# An antibody Fv modelled against a Mycoplasmatota eL8/eL30/eS12/Gadd45 domain protein

Target sequence: MKNKENILNVLGLSYRARKLVTGYDPVLRVLRANKVDLVFIASDASDRTKDTFSKKCFFYNVPVNYSFNCDELSNSLGKKLVKIVAVCDKGFYSVINKLIEVN

Starting Fv: VH: EVQLQQSGPELEKPGASVKISCMASGYTSRPASNNWVKQSNGKSLEWIGNINQNNFRTRYNQKFKDKATLTVDKSSSTAYMQLKSLTSEDSAVYYCARFSFDDDTEDHDVYWGQGTSVTVSS VL: DIVMTQSPATLSVTPGDRVSLSCRASQSILSFLHWYQQKSHESPRLLIKYGKSSGIPSRFSGSGSGSDFTLSINSVEPEDVGVYYCQNIWTLPYTFGSGTKLEIK

In silico complex, binder last:
Amino acid sequence: MKNKENILNVLGLSYRARKLVTGYDPVLRVLRANKVDLVFIASDASDRTKDTFSKKCFFYNVPVNYSFNCDELSNSLGKKLVKIVAVCDKGFYSVINKLIEVN
Amino acid sequence: EVQLQQSGPELEKPGASVKISCMASGYTSRPASNNWVKQSNGKSLEWIGNINQNNFRTRYNQKFKDKATLTVDKSSSTAYMQLKSLTSEDSAVYYCARFSFDDDTEDHDVYWGQGTSVTVSS
Amino acid sequence: DIVMTQSPATLSVTPGDRVSLSCRASQSILSFLHWYQQKSHESPRLLIKYGKSSGIPSRFSGSGSGSDFTLSINSVEPEDVGVYYCQNIWTLPYTFGSGTKLEIK
């Protein structure tokens, strides 16, 4: 097993700490405001969603992770139909990034 | 509509450092990222990294992480790349490429500098 | 790293020919590919954005998605001589292909 469960657990903690933004329009808004440290795009998101958010992240030099599907992201946050997650905290980003790099 | 002017040719000895500049003029008010590309022997292109002029975030090709350092001076619209610990393998033409973004249309333009030749003597 | 494989390495044509240049990514990059033209003694210039657009001039067009991309030149002109590169802009590092050299017979 890679660090997938640990990453999802940190996302859950980040969400409860109000350091995540989810949803199409809210994530676009925080990206434009330069408040995002990392974006997760669900592996099974539509091509249009992947296209839009990958272009924005490319433009803003925001790291993107595609390793989790909608169910995994949604369950980690206790929500439904979560396809886009923005991490808006450098501390949580640092923890998550270390887990990704060990992988 | 944007023009990029790079600093002139460099001749250096092994072990030295060089700092290449890339100054933008014209319509530079749009959000942008500055990309750096190495061209060896007039053929192969290698992406070195980029720096976003709005949030100053950098991205590096792992191959160049310990070789290149990217910075910007927003007040002068100038991007910089420093190459350290030069070897003969660093002899190449180095380009800056500015990705100028239109957030409304999700479109962009790419402007290239004229290139900077770096020669490392043996 | 994503490997970008371009073929042919060299393409010799007659003005007026319709030609196609291939770029293949080692994994899917959706439509996140740019095409560049580099003429002799010049810097590259962006020709096609995101794999699927008309270039400037309009005789240049791009097609494909996923891992297989094509740059088409509807009617080659002598000024089109140069090297054509594709670039992955999907994931780091944003690798280039090795180029296709277009020359006139």
């Amino acid at each position: 097993m890679k660090n997938k469960e640990n990453i999802l657990n940190v996302l859950g903690l980040s969400y409860r700490a109000r350091k995540l933004v989810t949803g199409y329009d809210p994530v676009l808004r925080v990206l434009r405001a330069n408040k995002v440290d990392l974006v997760f795009i669900a592996s099974d998101a539509s091509d249009r969603t992947k296209d839009t958010f990958s272009k924005k992240c490319f433009f803003y030099n925001v790291p993107v992770n595609y390793s989790f599907n909608c169910d995994e992201l949604s369950n980690s946050l206790g929500k439904k139909l979560v396809k886009i997650v923005a991490v808006c905290d450098k501390g949580f980003y640092s923890v998550i990034n270390k887990l990704i790099e060990v992988n | 509509e944007v023009q990029l002017q790079q600093s002139g040719p460099e001749l250096e000895k092994p072990g030295a450092s060089v700092k290449i500049s890339c100054m933008a003029s014209g319509y530079t008010s749009r959000p942008a990222s500055n990309n750096w590309v190495k061209q060896s022997n007039g053929k192969s292109l290698e992406w070195i990294g980029n720096i976003n002029q709005n949030n100053f975030r950098t991205r590096y090709n792992q191959k160049f992480k310990d070789k290149a350092t990217l910075t910007v001076d927003k007040s002068s619209s100038t991007a910089y790349m420093q190459l350290k610990s030069l070897t003969s393998e660093d002899s190449a033409v180095y380009y800056c490429a500015r990705f100028s973004f239109d957030d409304d249309t999700e479109d962009h333009d790419v402007y290239w500098g004229q290139g900077t030749s770096v020669t490392v003597s043996s | 790293d994503i490997v970008m494989t371009q073929s042919p390495a060299t393409l010799s044509v007659t003005p007026g020919d319709r030609v196609s240049l291939s770029c293949r990514a080692s994994q899917s990059i959706l439509s996140f590919l740019h095409w560049y033209q580099q003429k002799s003694h010049e810097s590259p210039r962006l020709l096609i954005k995101y794999g699927k657009s008309s270039g400037i001039p309009s005789r240049f067009s791009g097609s494909g998605s996923g891992s297989d991309f094509t740059l088409s030149i509807n009617s080659v002109e002598p000024e089109d001589v140069g090297v054509y590169y594709c670039q992955n802009i999907w994931t780091l590092p944003y690798t280039f292909g090795s180029g296709t050299k277009l020359e006139i017979k």

The target was a ribosomal protein eL8/eL30/eS12/Gadd45 domain-containing protein from Mycoplasmatota, possibly a single domain of it. The site centred on a helix carrying Lys55, Lys56, Phe58, Phe59 and Tyr60, and on the following loop at Asn61. All structures and binding outcomes here were computed, not measured.

Binder residues are marked HC (heavy chain) or LC (light chain) and numbered sequentially along each chain; unmarked residues are the target's. Each mutant was compared with its parent, the best design up to that point.

## The Asn61 loop and neighbouring helix

The first mutant had asparagine in place of HC Arg57 and glutamine in place of LC Tyr94. The arginine had formed a salt bridge with Asp37 and hydrogen bonds to Asn61 and the Val36 backbone, while the tyrosine lay against Phe58. Predicted binding was much weaker. The new residues only grazed Asn61 and Phe58, probably lacking the reach of the originals.

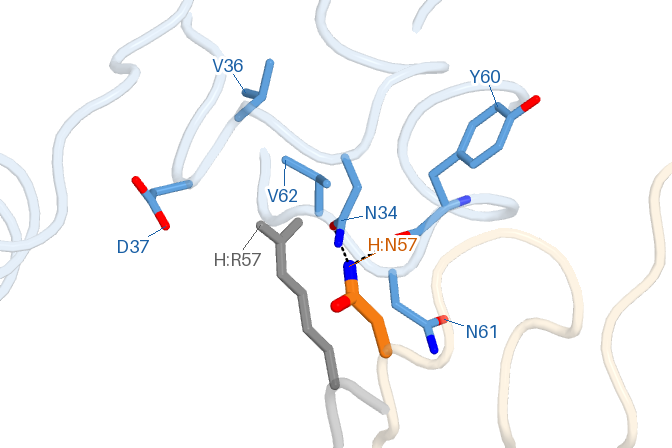
Asparagine in place of HC Arg57 near Val36, Asp37 and Asn61, with the old side chain gray, the new one orange and target residues blue. In every panel, a dashed line is a polar contact in that particular model; the description keeps to bonds found in a majority of the models.

Next came phenylalanine in place of HC Ile51, leucine in place of HC Asn52 and histidine in place of LC Tyr94. HC Ile51 had scarcely met Asn61, whereas HC Asn52 rested on it and hydrogen-bonded to the Phe59 backbone; LC Tyr94 touched Phe58. The calculation strongly disfavored this mutant. No reliable complex emerged, leaving the cause unresolved.

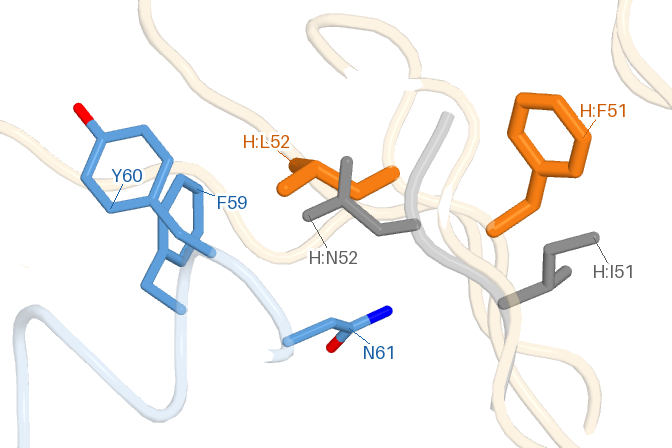
Phenylalanine in place of HC Ile51 and leucine in place of HC Asn52, near Phe59, Tyr60 and Asn61.

Glutamine in place of HC Asn50 and tyrosine in place of HC Arg57 altered two hydrogen-bond partners of Asn61. The mutant was far less likely to bind, by the model, which could not place it with confidence. The polar network around Asn61 may have needed precise side-chain geometry.

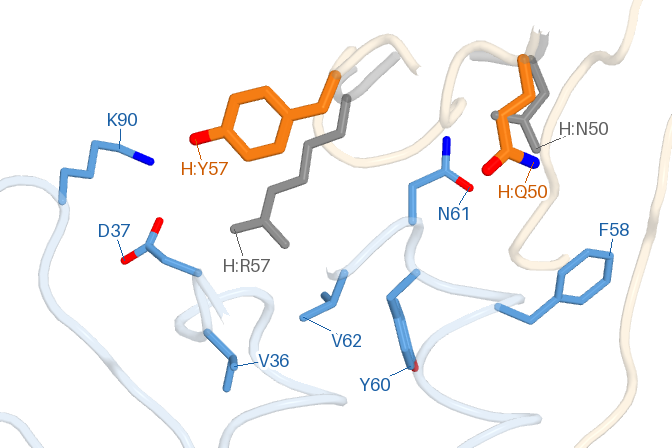
Tyrosine in place of HC Arg57 and glutamine in place of HC Asn50, overlaid on the parent's pose near Asp37, Phe58 and Asn61.

Tyrosine in place of HC Arg57, the partner of Asp37, was then combined with tyrosine in place of HC Phe101, which contacted Phe58 and Phe59. This mutant underperformed in silico. HC Tyr57 lay against Asp37 and Lys90, and HC Tyr101 hydrogen-bonded to Lys56 but left Phe58. These gains apparently did not repay the lost contacts, including the salt bridge.

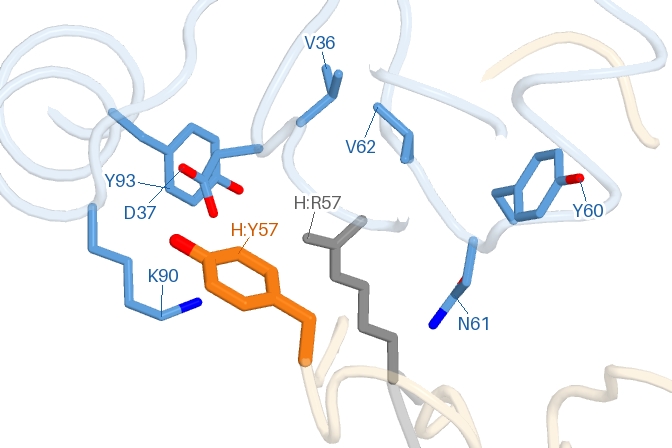
Tyrosine in place of HC Arg57 near Asp37, Asn61 and Lys90.

## The helix face and its heavy-chain partners

Isoleucine in place of HC Ser100, which had no lasting contact, accompanied glutamate in place of HC Asp103, which held Lys56 through a salt bridge and a backbone hydrogen bond. Predicted binding was essentially unchanged, and the parent was retained. HC Ile100 stayed clear of the target, while HC Glu103 traded Lys56 for packing on Phe59, perhaps an even exchange.

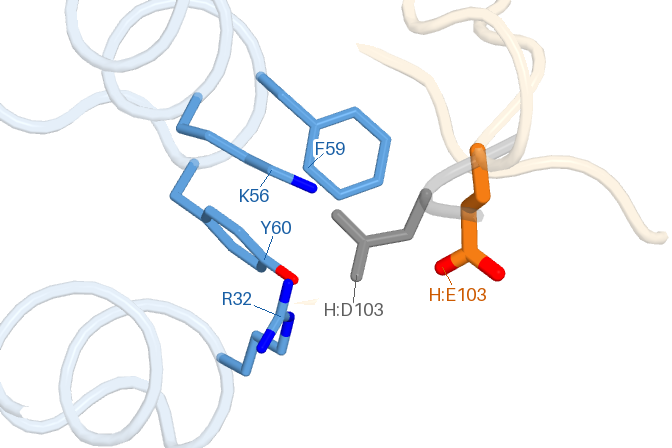
Glutamate in place of HC Asp103 near Arg32, Lys56, Phe59 and Tyr60.

Another mutant had isoleucine in place of HC Asn52, the partner of Phe59 and Asn61, and isoleucine in place of LC Leu30, which touched Lys50. It underperformed badly in silico and gave no dependable pose. Losing the hydrogen bond to the Phe59 backbone without compensation may have contributed.

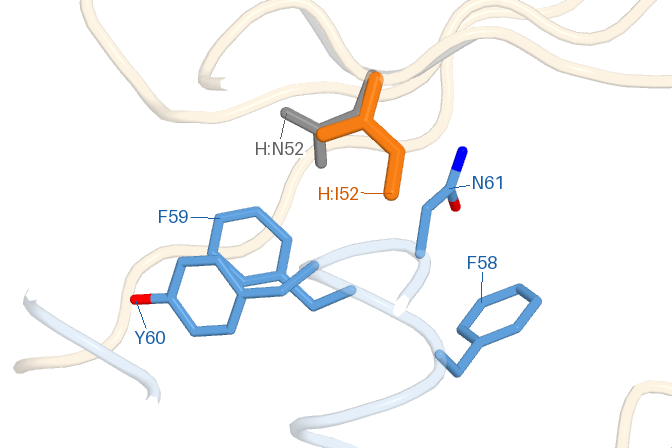
Isoleucine in place of HC Asn52, overlaid on the parent's pose near Phe59, Tyr60 and Asn61.

Lysine in place of HC Asn50 and threonine in place of HC Asn55 changed residues hydrogen-bonded to Asn61 and the Tyr60 backbone, respectively. Predicted binding was much weaker, and the binding mode was uncertain. A long, charged lysine may have fitted poorly beside Asn61.

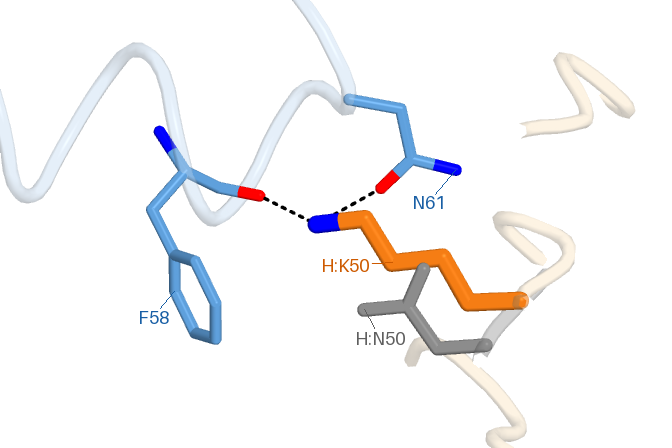
Lysine in place of HC Asn50 near Phe58 and Asn61.

The following mutant had tyrosine in place of HC Asn52, serine in place of HC Asn55 and aspartate in place of HC Glu106. The asparagines had bonded to the backbone at Phe59 and Tyr60, and the glutamate touched Lys56 while lying near the like-charged Asp51. The calculation favored this mutant, which became the parent. HC Tyr52 packed against Tyr60 and Asn61, HC Ser55 met Asn34, and HC Asp106 formed a salt bridge with Lys56 without the Asp51 repulsion. Nearby, HC Phe101 exchanged Phe58 for Tyr60, HC Asp103 hydrogen-bonded to Tyr60, and HC His108 reached Phe59. Broader aromatic packing and better charge pairing plausibly helped, though neither was isolated.

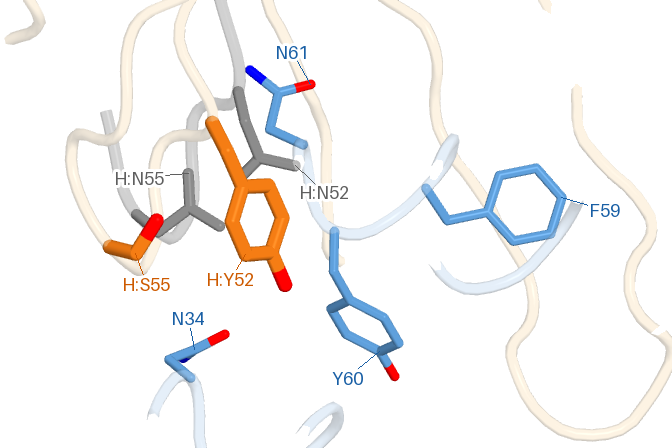
Tyrosine in place of HC Asn52 and serine in place of HC Asn55, near Asn34, Tyr60 and Asn61.

Aspartate in place of HC Asn50, which bonded to Asn61, was paired with lysine in place of HC Asn54, which only brushed Asn34. The mutant was less likely to bind, by the model. Both contacts persisted, but HC Ser55 left Asn34, HC Arg57 lost its backbone bond to Asn61, and HC Phe101 returned from Tyr60 to Phe58. The added charges may have unsettled the surrounding loops.

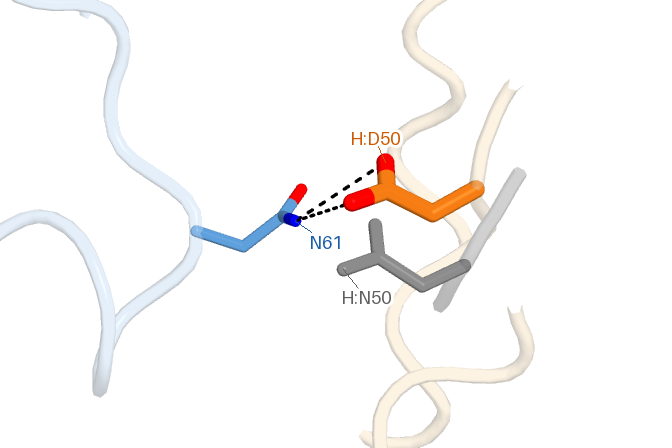
Aspartate in place of HC Asn50 beside Asn61.

## Phe58, Tyr66 and the charged flanks

One mutant combined lysine in place of HC Arg57, glycine in place of HC Asp103 and glutamate in place of LC Tyr94. The originals had engaged, respectively, Asp37 and Asn61; Arg32, Lys56 and Tyr60; and Phe58. It was heavily disfavored by the calculation, with no credible pose. Disturbing three separate anchors probably left too little to hold the Fv.

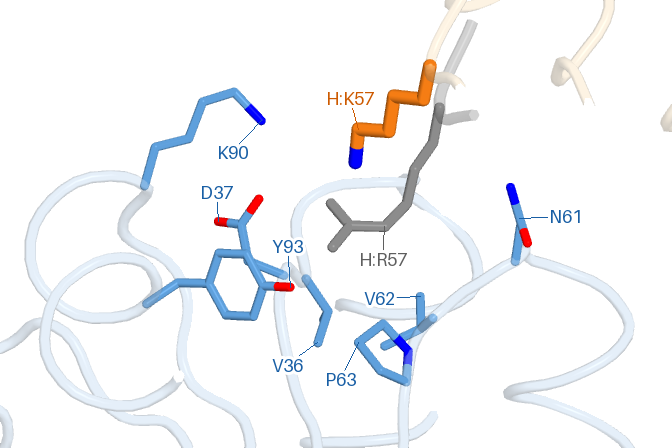
Lysine in place of HC Arg57 near Val36, Asp37 and Asn61.

Leucine in place of LC Ile89 and glutamine in place of LC Thr91 changed residues resting on Phe58 and Tyr66, respectively. The mutant outperformed its parent in silico and was carried forward. LC Leu89 stayed on Phe58 and LC Gln91 only skimmed Tyr66, while HC Arg59 gained packing on Pro63 and HC Asp103 on Tyr60. The Fv may have seated better overall, since the local contacts explained little.

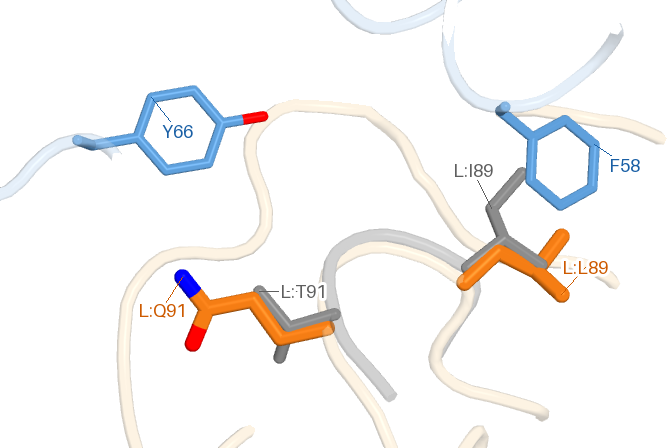
Leucine in place of LC Ile89 and glutamine in place of LC Thr91, near Phe58 and Tyr66.

## Arg32, Lys56 and Tyr60

Glutamate in place of HC Asp103 was combined with valine in place of HC His108. The aspartate had bridged Arg32 and Lys56 and hydrogen-bonded to Tyr60, and the histidine lay on Phe59. Predicted binding was weaker. HC Glu103 kept the Arg32 salt bridge but not the one to Lys56, and HC Val108 made no stable contact. Either loss could have mattered.

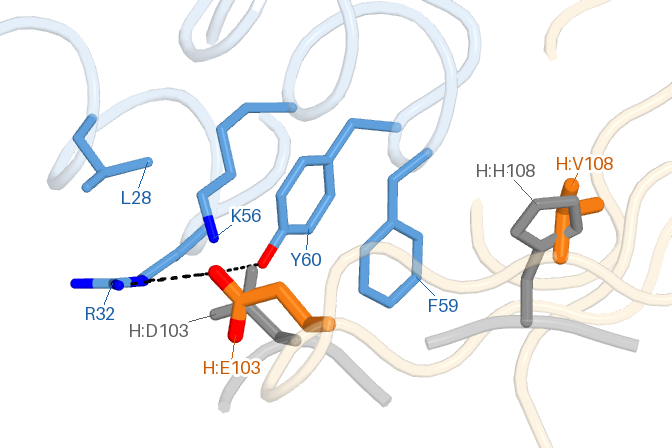
Glutamate in place of HC Asp103 and valine in place of HC His108, near Arg32, Lys56, Phe59 and Tyr60.

The same replacement of HC Asp103 was next joined by isoleucine in place of the non-contacting HC Ser33 and proline in place of HC Phe101, which covered Phe59 and Tyr60. The calculation disfavored the combination. HC Ile33 reached Asn61, but HC Pro101 retained only Phe59 and HC Glu103 let go of Lys56, likely outweighing that gain.

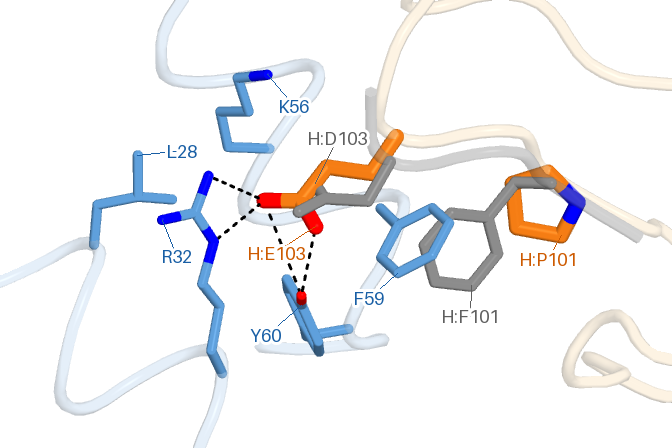
Glutamate in place of HC Asp103 and proline in place of HC Phe101, near Arg32, Lys56, Phe59 and Tyr60.

Isoleucine in place of HC Ser33 and glutamate in place of HC Asp103 were also tried with glycine in place of HC Phe56. Of the three originals, only the aspartate had steadily touched the target. This mutant was much less likely to bind, by the model. HC Ile33 packed on Phe59 and Asn61, yet Lys56 again lost this acidic partner and HC Phe101 left Tyr60. The glycine made no contact but may have loosened its loop.

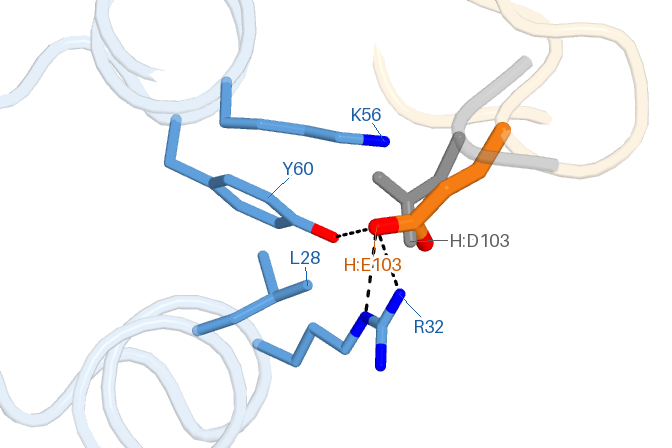
Glutamate in place of HC Asp103 near Arg32, Lys56 and Tyr60.

## The light-chain periphery and the aromatic patch

Glutamine in place of LC Ser53 and threonine in place of LC Leu92 involved positions without persistent target contacts. Predicted binding was stronger, and this mutant became the parent. Neither new residue engaged the target, although HC Asp106 gained packing on Phe59. The contacts offered no direct explanation.

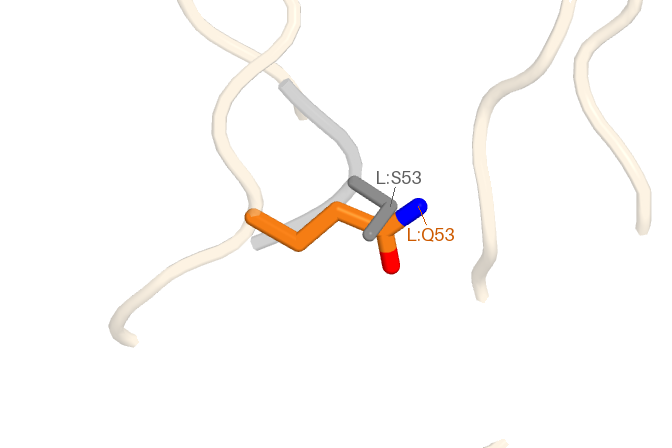
Glutamine in place of LC Ser53, with no target residue near enough to be drawn.

Leucine in place of HC Tyr52 and tyrosine in place of HC Phe101 altered two rings lying on Tyr60, which also touched Asn61 and Phe59, respectively. The mutant underperformed in silico. HC Leu52 kept both contacts, but HC Tyr101 and HC Asp103 no longer packed on Tyr60, and HC Asp106 and HC His108 left Phe59. Thinner coverage of these two rings was the likely cost.

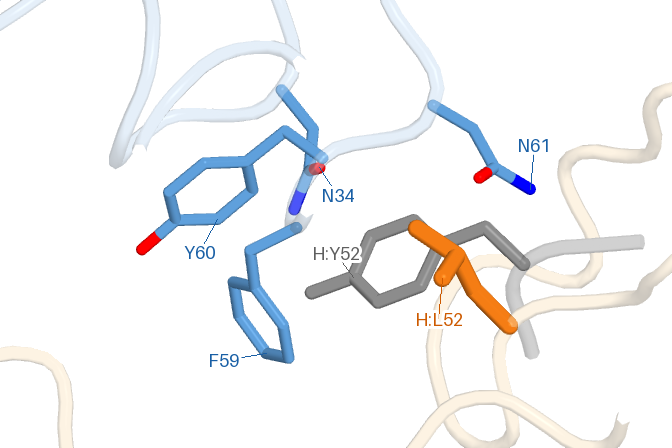
Leucine in place of HC Tyr52 near Phe59, Tyr60 and Asn61.

Threonine in place of HC Asp107, which had grazed Phe59, was paired with leucine in place of LC Tyr94, the partner of Phe58. The calculation strongly disfavored this mutant and found no convincing pose. Every mutant lacking LC Tyr94 fared very poorly, suggesting that its large ring mattered, although it was never replaced alone.

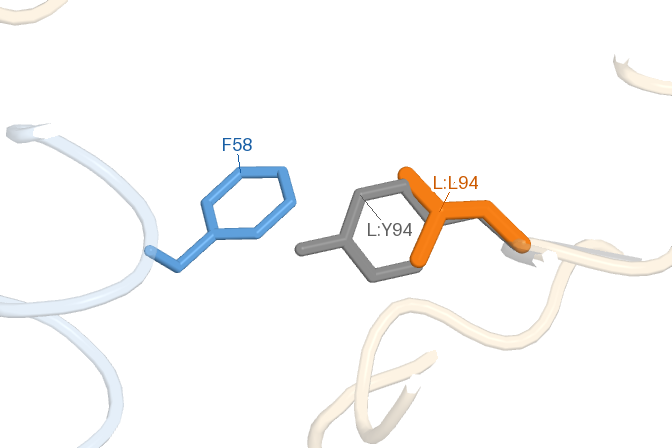
Leucine in place of LC Tyr94 beside Phe58.

## The complete interface

The best design carried HC Tyr52, HC Ser55 and HC Asp106, with LC Gln53, LC Leu89, LC Gln91 and LC Thr92. Its predicted binding was much stronger than that of the starting Fv, and its interface was modelled with confidence.

Final Fv: VH: EVQLQQSGPELEKPGASVKISCMASGYTSRPASNNWVKQSNGKSLEWIGNIYQNSFRTRYNQKFKDKATLTVDKSSSTAYMQLKSLTSEDSAVYYCARFSFDDDTDDHDVYWGQGTSVTVSS VL: DIVMTQSPATLSVTPGDRVSLSCRASQSILSFLHWYQQKSHESPRLLIKYGKQSGIPSRFSGSGSGSDFTLSINSVEPEDVGVYYCQNLWQTPYTFGSGTKLEIK

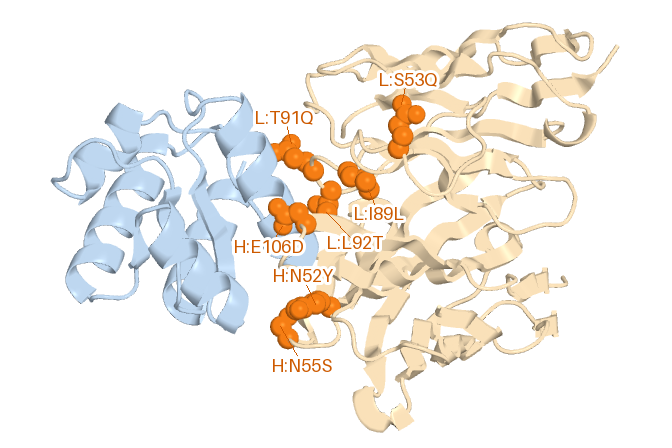
The whole final complex, with the target pale blue, the binder pale orange and side chains differing from the start as orange spheres.

The predictions favored broad coverage of the target's aromatic patch: HC Phe99, LC Leu89 and LC Tyr94 on Phe58; HC Phe101 and HC His108 on Phe59; and HC Tyr52 and HC Phe101 on Tyr60. LC Phe32 and LC Trp90 extended the packing to Ser54, Lys55 and Tyr66. Polar contacts framed this patch, with a small neutral amide at HC Asn50 for Asn61, arginine at HC position 57 for the Val36 backbone, and short acids at HC Asp103 and HC Asp106 for Lys56, the former also reaching Arg32.

The calculations argued against replacing HC Asn50, HC Arg57 or LC Tyr94, against aliphatic residues at HC position 52, and against lengthening HC Asp103 once it bridged both Arg32 and Lys56. Because every mutant combined replacements, these preferences remained inferences.